The binder covers a surface of helices, loops and short strands on the Lcl C-terminal domain-containing protein from Rhodanobacter sp. B04, where nonpolar side chains lie among charged ones. All structures and outcomes here are computer predictions, and none has been measured.

Target sequence: MSKSTAPQILIEKAYITLAAPFDAASFAPLTVQSVASQIRALLKPDPNRFTSEPGSGIVYDPVTGLMWSQKEIDELEWDASSKACSNFKLGGYSDWYLPDRYEQLTILDLDRHGPCLPPIFETKGEAVWTSTQTAWSKGKAGSSRSFFYVSMYDGFVYSYGADSQLRARPVRRAAPASQ

Starting binder, a helical miniprotein of 75 residues: SEELEALYRALDRLFREFMRARAAAGQEQSSAAQKLRRNYRRFTSPEFVRAARRGEDPDAMDIISTLIFLILIAM

Each design is made from, and compared with, the best one so far, called the parent sequence.

## Design 1

K35H with L72M: good idea or bad idea for binding? Bad idea; predicted binding drops. In the parent, binder Lys35 in helix 2 hydrogen-bonds to the backbone of target Leu110 and Arg112, while Leu72 in helix 4 rests on target Val35, Ala36 and Ile39. Histidine may lack the reach, or methionine the shape, but the variant cannot be placed reliably.

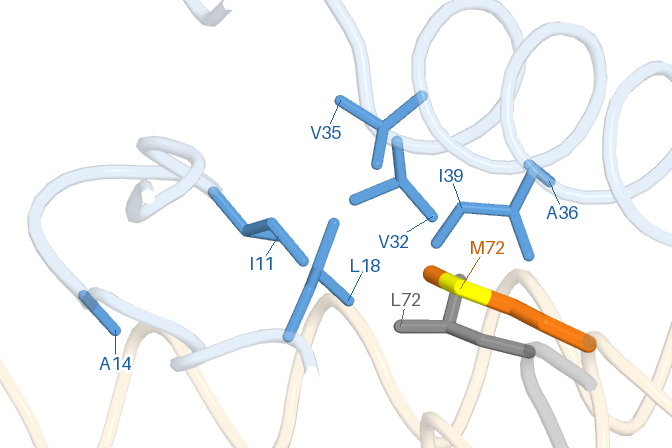
L72M, with the old side chain gray, the new one orange, and target residues including Val35, Ala36 and Ile39 blue. Here and below, any dashes link polar atoms that lie close in one sampled model; the text counts only contacts that most of the models share.

## Design 2

Would L14N with I63V strengthen the binder's grip? No, the modelled grip weakens greatly. Binder Leu14 in helix 1 lies against target Val32, and Ile63 in helix 4 grazes target Phe148. Polar asparagine may suit that valine poorly, though either substitution could be responsible.

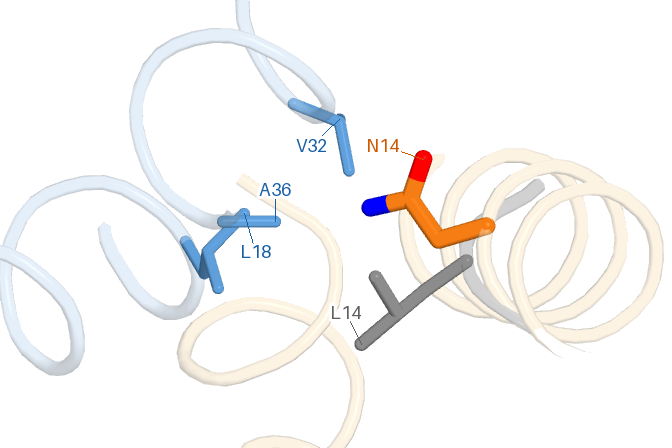
L14N overlaid on the parent pose, near target Leu18, Val32 and Ala36.

## Design 3

Does the L72Q, I73D variant gain or lose affinity? It loses much of its predicted affinity. Binder Leu72 and Ile73 cover a nonpolar patch that includes target Ile39, Leu43 and Leu105. Burying an amide and a charge there would probably strip them of water without supplying new partners.

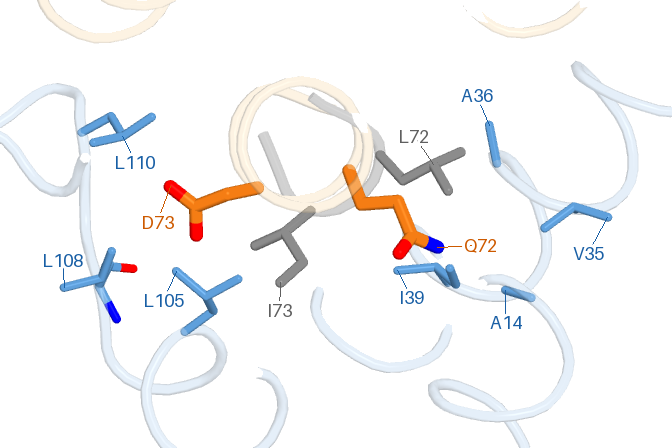
L72Q and I73D overlaid on the parent pose, near target Ile39 and Leu105.

## Design 4

Does binding rise after E17S, A32E, F43M and L72V? No, computed binding falls steeply. Binder Ala32 sits against target Leu110 and Asp111, where glutamate could be crowded and repelled. The other substitutions alter contacts with target Gln33, Tyr158 and the Ile39 patch, so the cause remains uncertain.

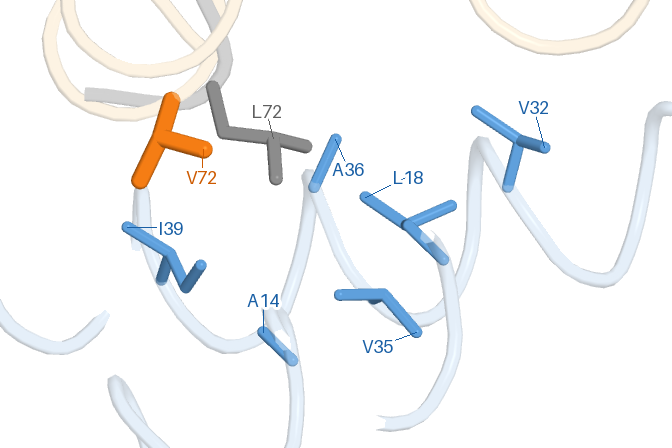
L72V overlaid on the parent pose, near target Val35, Ala36 and Ile39.

## Design 5

True or false: A21E with S65A would outperform the parent sequence? True, it is predicted to bind better. Binder position 21 in helix 1, previously without a steady partner, now forms a salt bridge with target Arg40, as does binder Glu17. Position 65 in helix 4 trades a light touch on target Arg101 for one on Tyr102. The charge pairs plausibly outweigh losses elsewhere, including a hydrogen bond to target Trp136. Both substitutions carry forward.

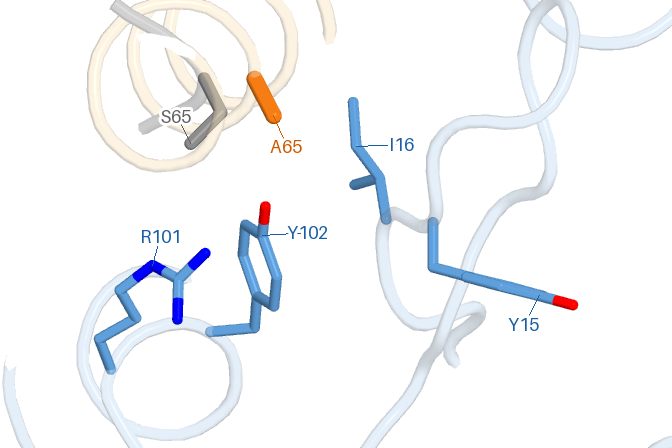
S65A near target Arg101 and Tyr102.

## Design 6

S31A with K35N: good idea or bad idea? Bad idea; expected binding drops sharply. Binder Ser31 and Lys35 both hydrogen-bond to the target backbone at Leu110. Alanine has no hydroxyl, and asparagine may be too short to reach that loop.

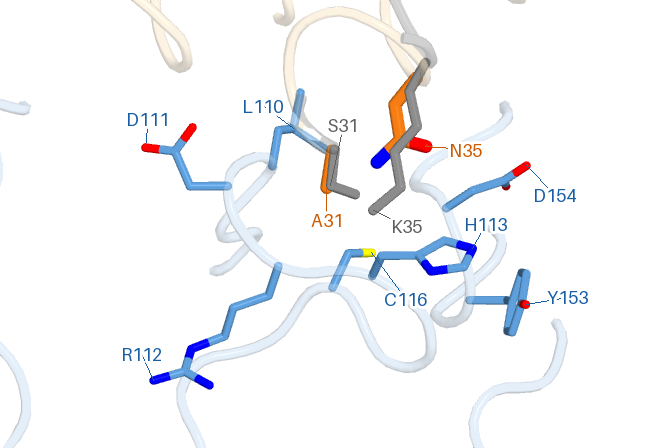
K35N and S31A near target Leu110, Asp111 and Arg112.

## Design 7

Would K35R with D62I tighten the binder's hold? No, the predicted hold is far weaker. Arginine keeps the charge and hydrogen-bond donors of binder position 35. Isoleucine, however, cannot replace the salt bridge from binder Asp62 in helix 4 to target Arg101, making it the likelier cause.

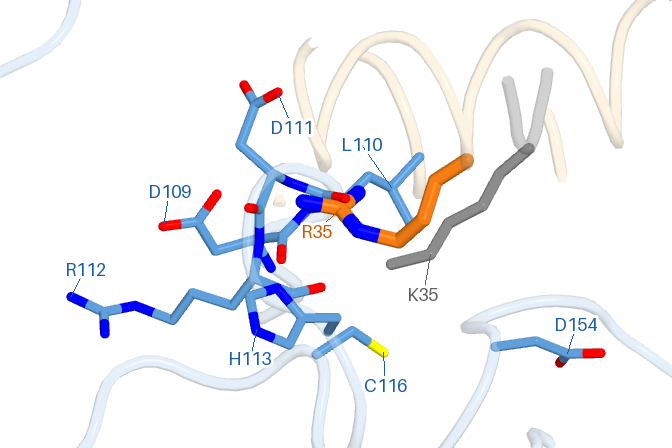
K35R overlaid on the parent pose, near target Leu110, Arg112 and Asp154.

## Design 8

Is affinity gained or lost with A32M and A65W? Modelled affinity is lost, by a wide margin. Binder Ala32 lies close enough for its backbone to hydrogen-bond with target Leu110 and Asp111, and Ala65 brushes target Tyr102. Either site may lack room for a large side chain.

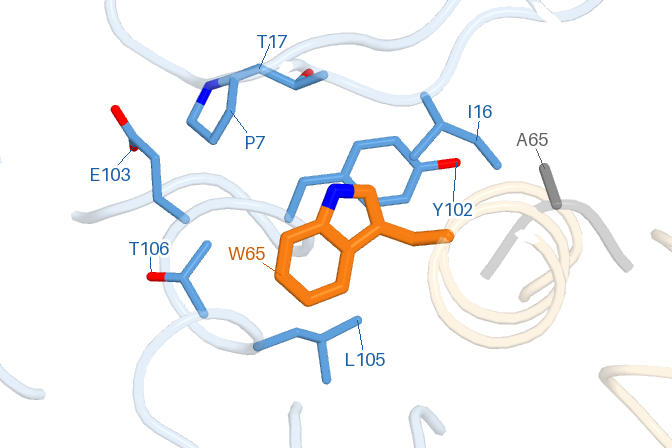
A65W overlaid on the parent pose, near target Arg101 and Tyr102.

## Design 9

Does binding increase after L7Y and A74V? No, predicted binding falls a long way. Binder Leu7 in helix 1 and Ala74 in helix 4 only skim target Glu12 and Leu110, respectively. Both substitutions add bulk, but such faint contacts do not explain the loss.

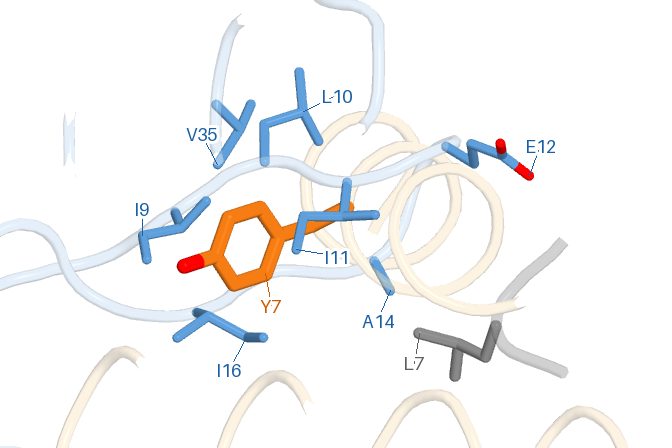
L7Y overlaid on the parent pose, near target Leu10 and Glu12.

## Design 10

True or false: R13Y with K35R would beat the parent sequence? False, it is expected to bind far worse. Binder Arg13 in helix 1 has only a glancing contact with target Gln33, and position 35 stays long and positive. Tyrosine removes a charge, but the contacts offer no clear explanation.

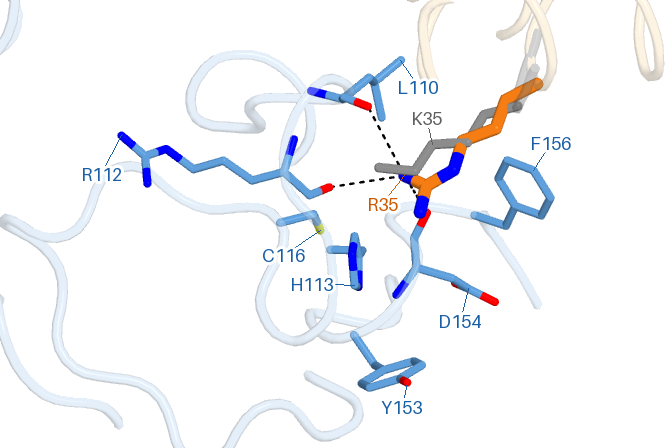
K35R near target Leu110, Arg112 and Asp154.

## Design 11

K35R with T66L: good idea or bad idea? Bad idea; computed binding plunges. Binder Thr66 in helix 4 hydrogen-bonds to target Arg101 and nestles against Val157. Leucine is larger and lacks the hydroxyl, which may matter more than the conservative exchange at position 35.

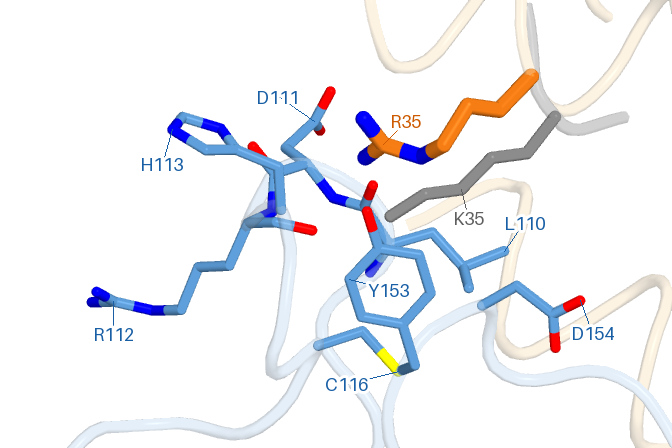
K35R overlaid on the parent pose, near target Leu110 and Arg112.

## Design 12

Would E3W with F69R strengthen the grip? No, the predicted grip weakens severely. Binder Glu3 in helix 1 touches target Lys13, while Phe69 in helix 4 sits among target Ile16, Tyr102, Leu105 and Thr106. Replacing its ring with a charge in that largely nonpolar site is probably the costlier substitution.

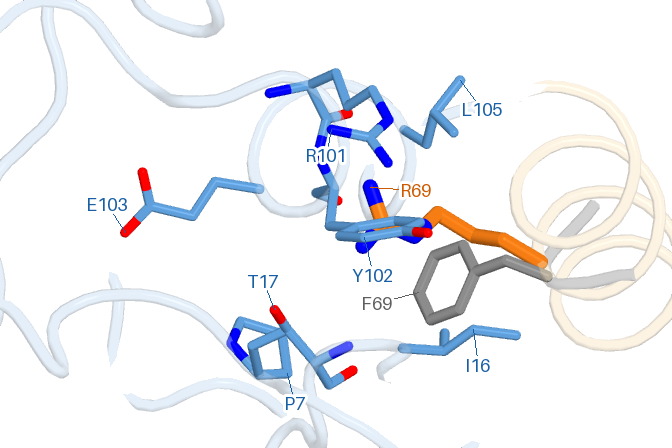
F69R overlaid on the parent pose, near target Ile16, Tyr102 and Leu105.

## Design 13

Does the R22K, L67I variant gain or lose affinity? It loses predicted affinity. Binder Arg22 in helix 1 forms a salt bridge with target Asp111, which the shorter lysine scarcely reaches. Binder Ala10 also leaves target Val32. Position 67 has no lasting contact before or after, so the missing bridge seems the better explanation.

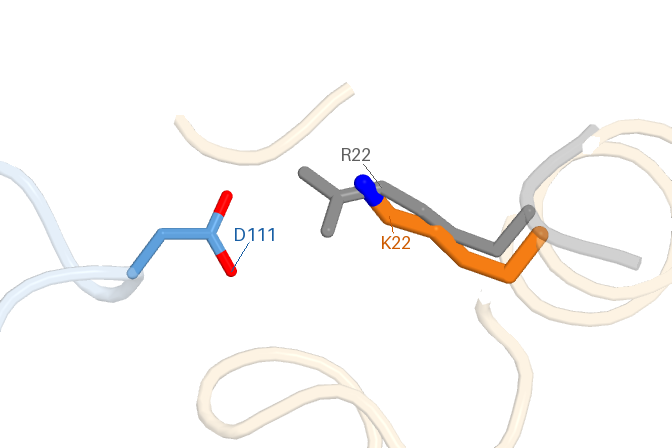
R22K near target Asp111.

## Design 14

Does binding rise after K35R and N39W? Yes, modelled binding rises. In helix 2, binder Arg35 keeps the hydrogen bonds to the backbone of target Leu110 and Arg112 and adds contact with Asp154. Where binder Asn39 meets only target Phe156, tryptophan spans Leu110, Asp154 and Phe156. The broad ring may fill space beside the arginine, but tryptophan is never tested alone. Both substitutions join the parent sequence.

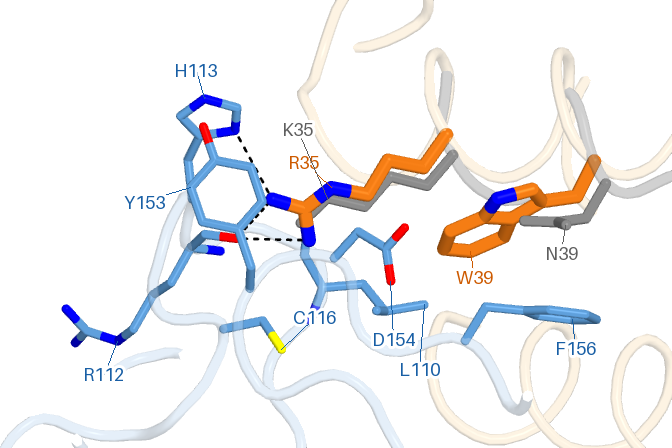
K35R and N39W near target Leu110, Asp154 and Phe156.

## Design 15

True or false: E3V, L67Q, L70E and M75Y together would outperform the parent sequence? False, predicted binding is much poorer. In helix 4, binder Leu67 now contacts target Phe156, and Leu70 meets target Leu105, Leu110 and Phe156. The binder's terminal Met75 leans on target Arg40, while its Glu3 has no steady partner. Making both leucines polar at once may be costly, but no substitution is isolated.

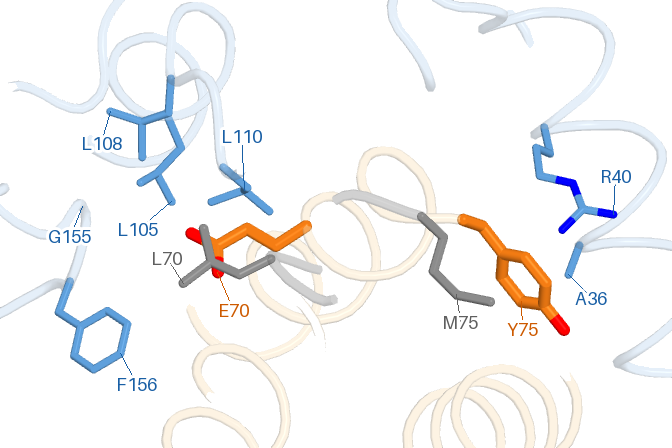
L70E and M75Y near target Arg40, Leu105 and Phe156.

## Design 16

S31L with L70E: good idea or bad idea? Good idea; predicted affinity rises. Binder position 31 gives up its hydrogen bond to target Leu110 and spreads from Asp111 onto Arg112 and His113. Binder Glu70 loses target Leu110 but still meets Leu105 and Phe156, presumably through its carbon stem. Binder Arg35 adds a hydrogen bond to the backbone of target Tyr153, while Ile63 loses target Phe156. Both substitutions are kept; glutamate is tolerated here, though not shown to help.

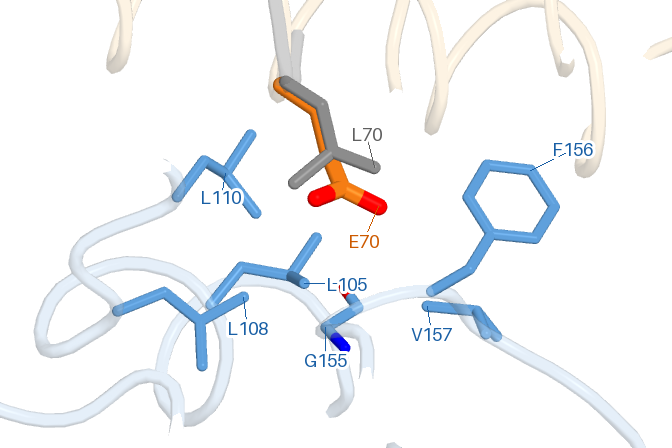
L70E near target Leu105, Leu110 and Phe156.

## Design 17

Would A6E with Q27L strengthen the binder's hold? No, the computed hold is much weaker. Neither binder Ala6 in helix 1 nor Gln27 in the following loop touches the target consistently, so the contacts leave this result unexplained.

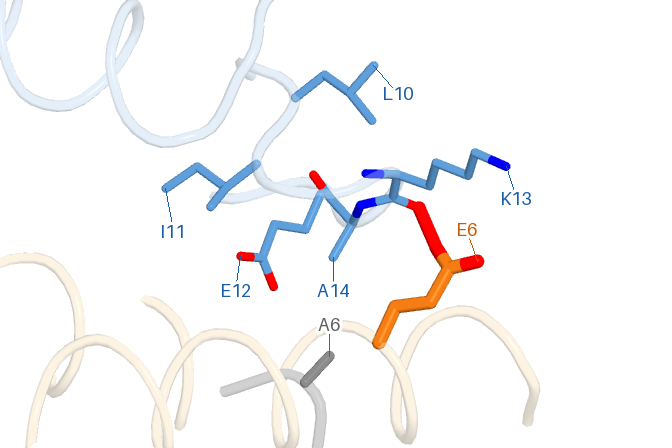
A6E near target Leu10, Glu12 and Lys13.

## Design 18

Is affinity gained or lost with A6E, L11A, Q29D and F48Y? Predicted affinity is gained. Binder Glu6 newly reaches target Val32, while the other substituted positions remain without steady contacts. Binder Glu3 and Leu7 pick up target Pro7, Arg13 meets target Gln33, and Leu14 leaves target Val32. This suggests that helix 1 settles differently, though no single substitution can take the credit. All four are retained.

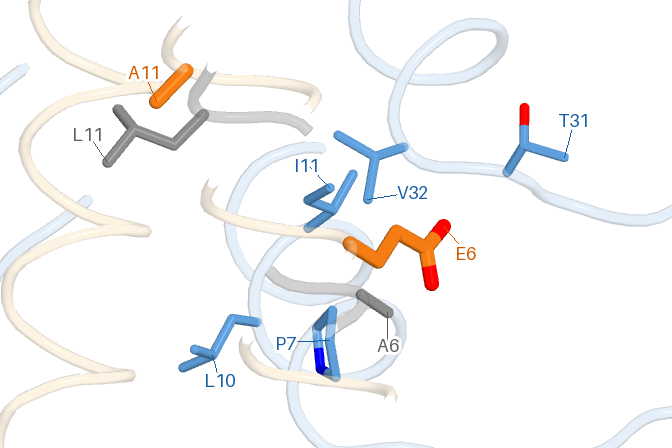
A6E and L11A near target Pro7 and Val32.

## The resulting binder

Design 18 is the best overall and is predicted to bind far better than the start. It carries A6E, L11A, A21E, Q29D, S31L, K35R, N39W, F48Y, S65A and L70E.

Final sequence: SEELEELYRAADRLFREFMRERAAAGQEDSLAAQRLRRWYRRFTSPEYVRAARRGEDPDAMDIIATLIFEILIAM

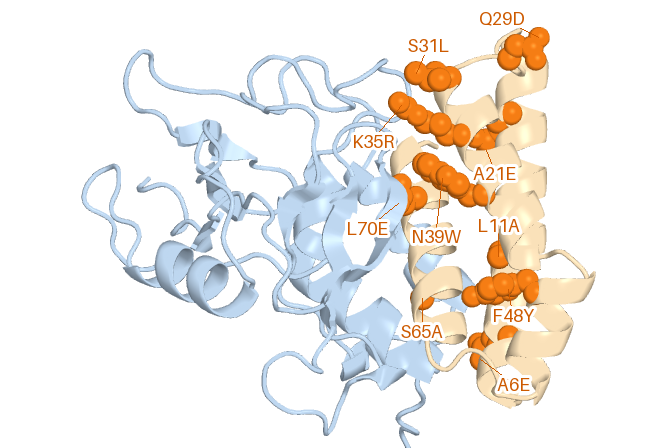
The final complex, with the target pale blue, the binder pale orange, and side chains that differ from the start as orange spheres.

## What this target wants

The predictions favor matched charges: binder Glu17 and Glu21 opposite target Arg40, Arg22 opposite target Asp111, and Asp62, with the hydroxyl of Thr66, opposite target Arg101. Against the target loops bearing Leu110 and Asp154, they favor a small residue at binder position 32, a long hydrogen-bond donor at 35 paired with a broad aromatic at 39, and leucine at 31 in combination with Glu70. Binder Phe69, Leu72 and Ile73 supply nonpolar cover for the target's helices.

The predictions disfavor designs that put polar groups at those three nonpolar positions, add bulk at 32 and 65, shorten 22 or 35, or remove the polar partners of target Arg101. These lessons are inferred from combined substitutions, and context matters: K35R, L70E and A6E each appear in both predicted gains and predicted losses.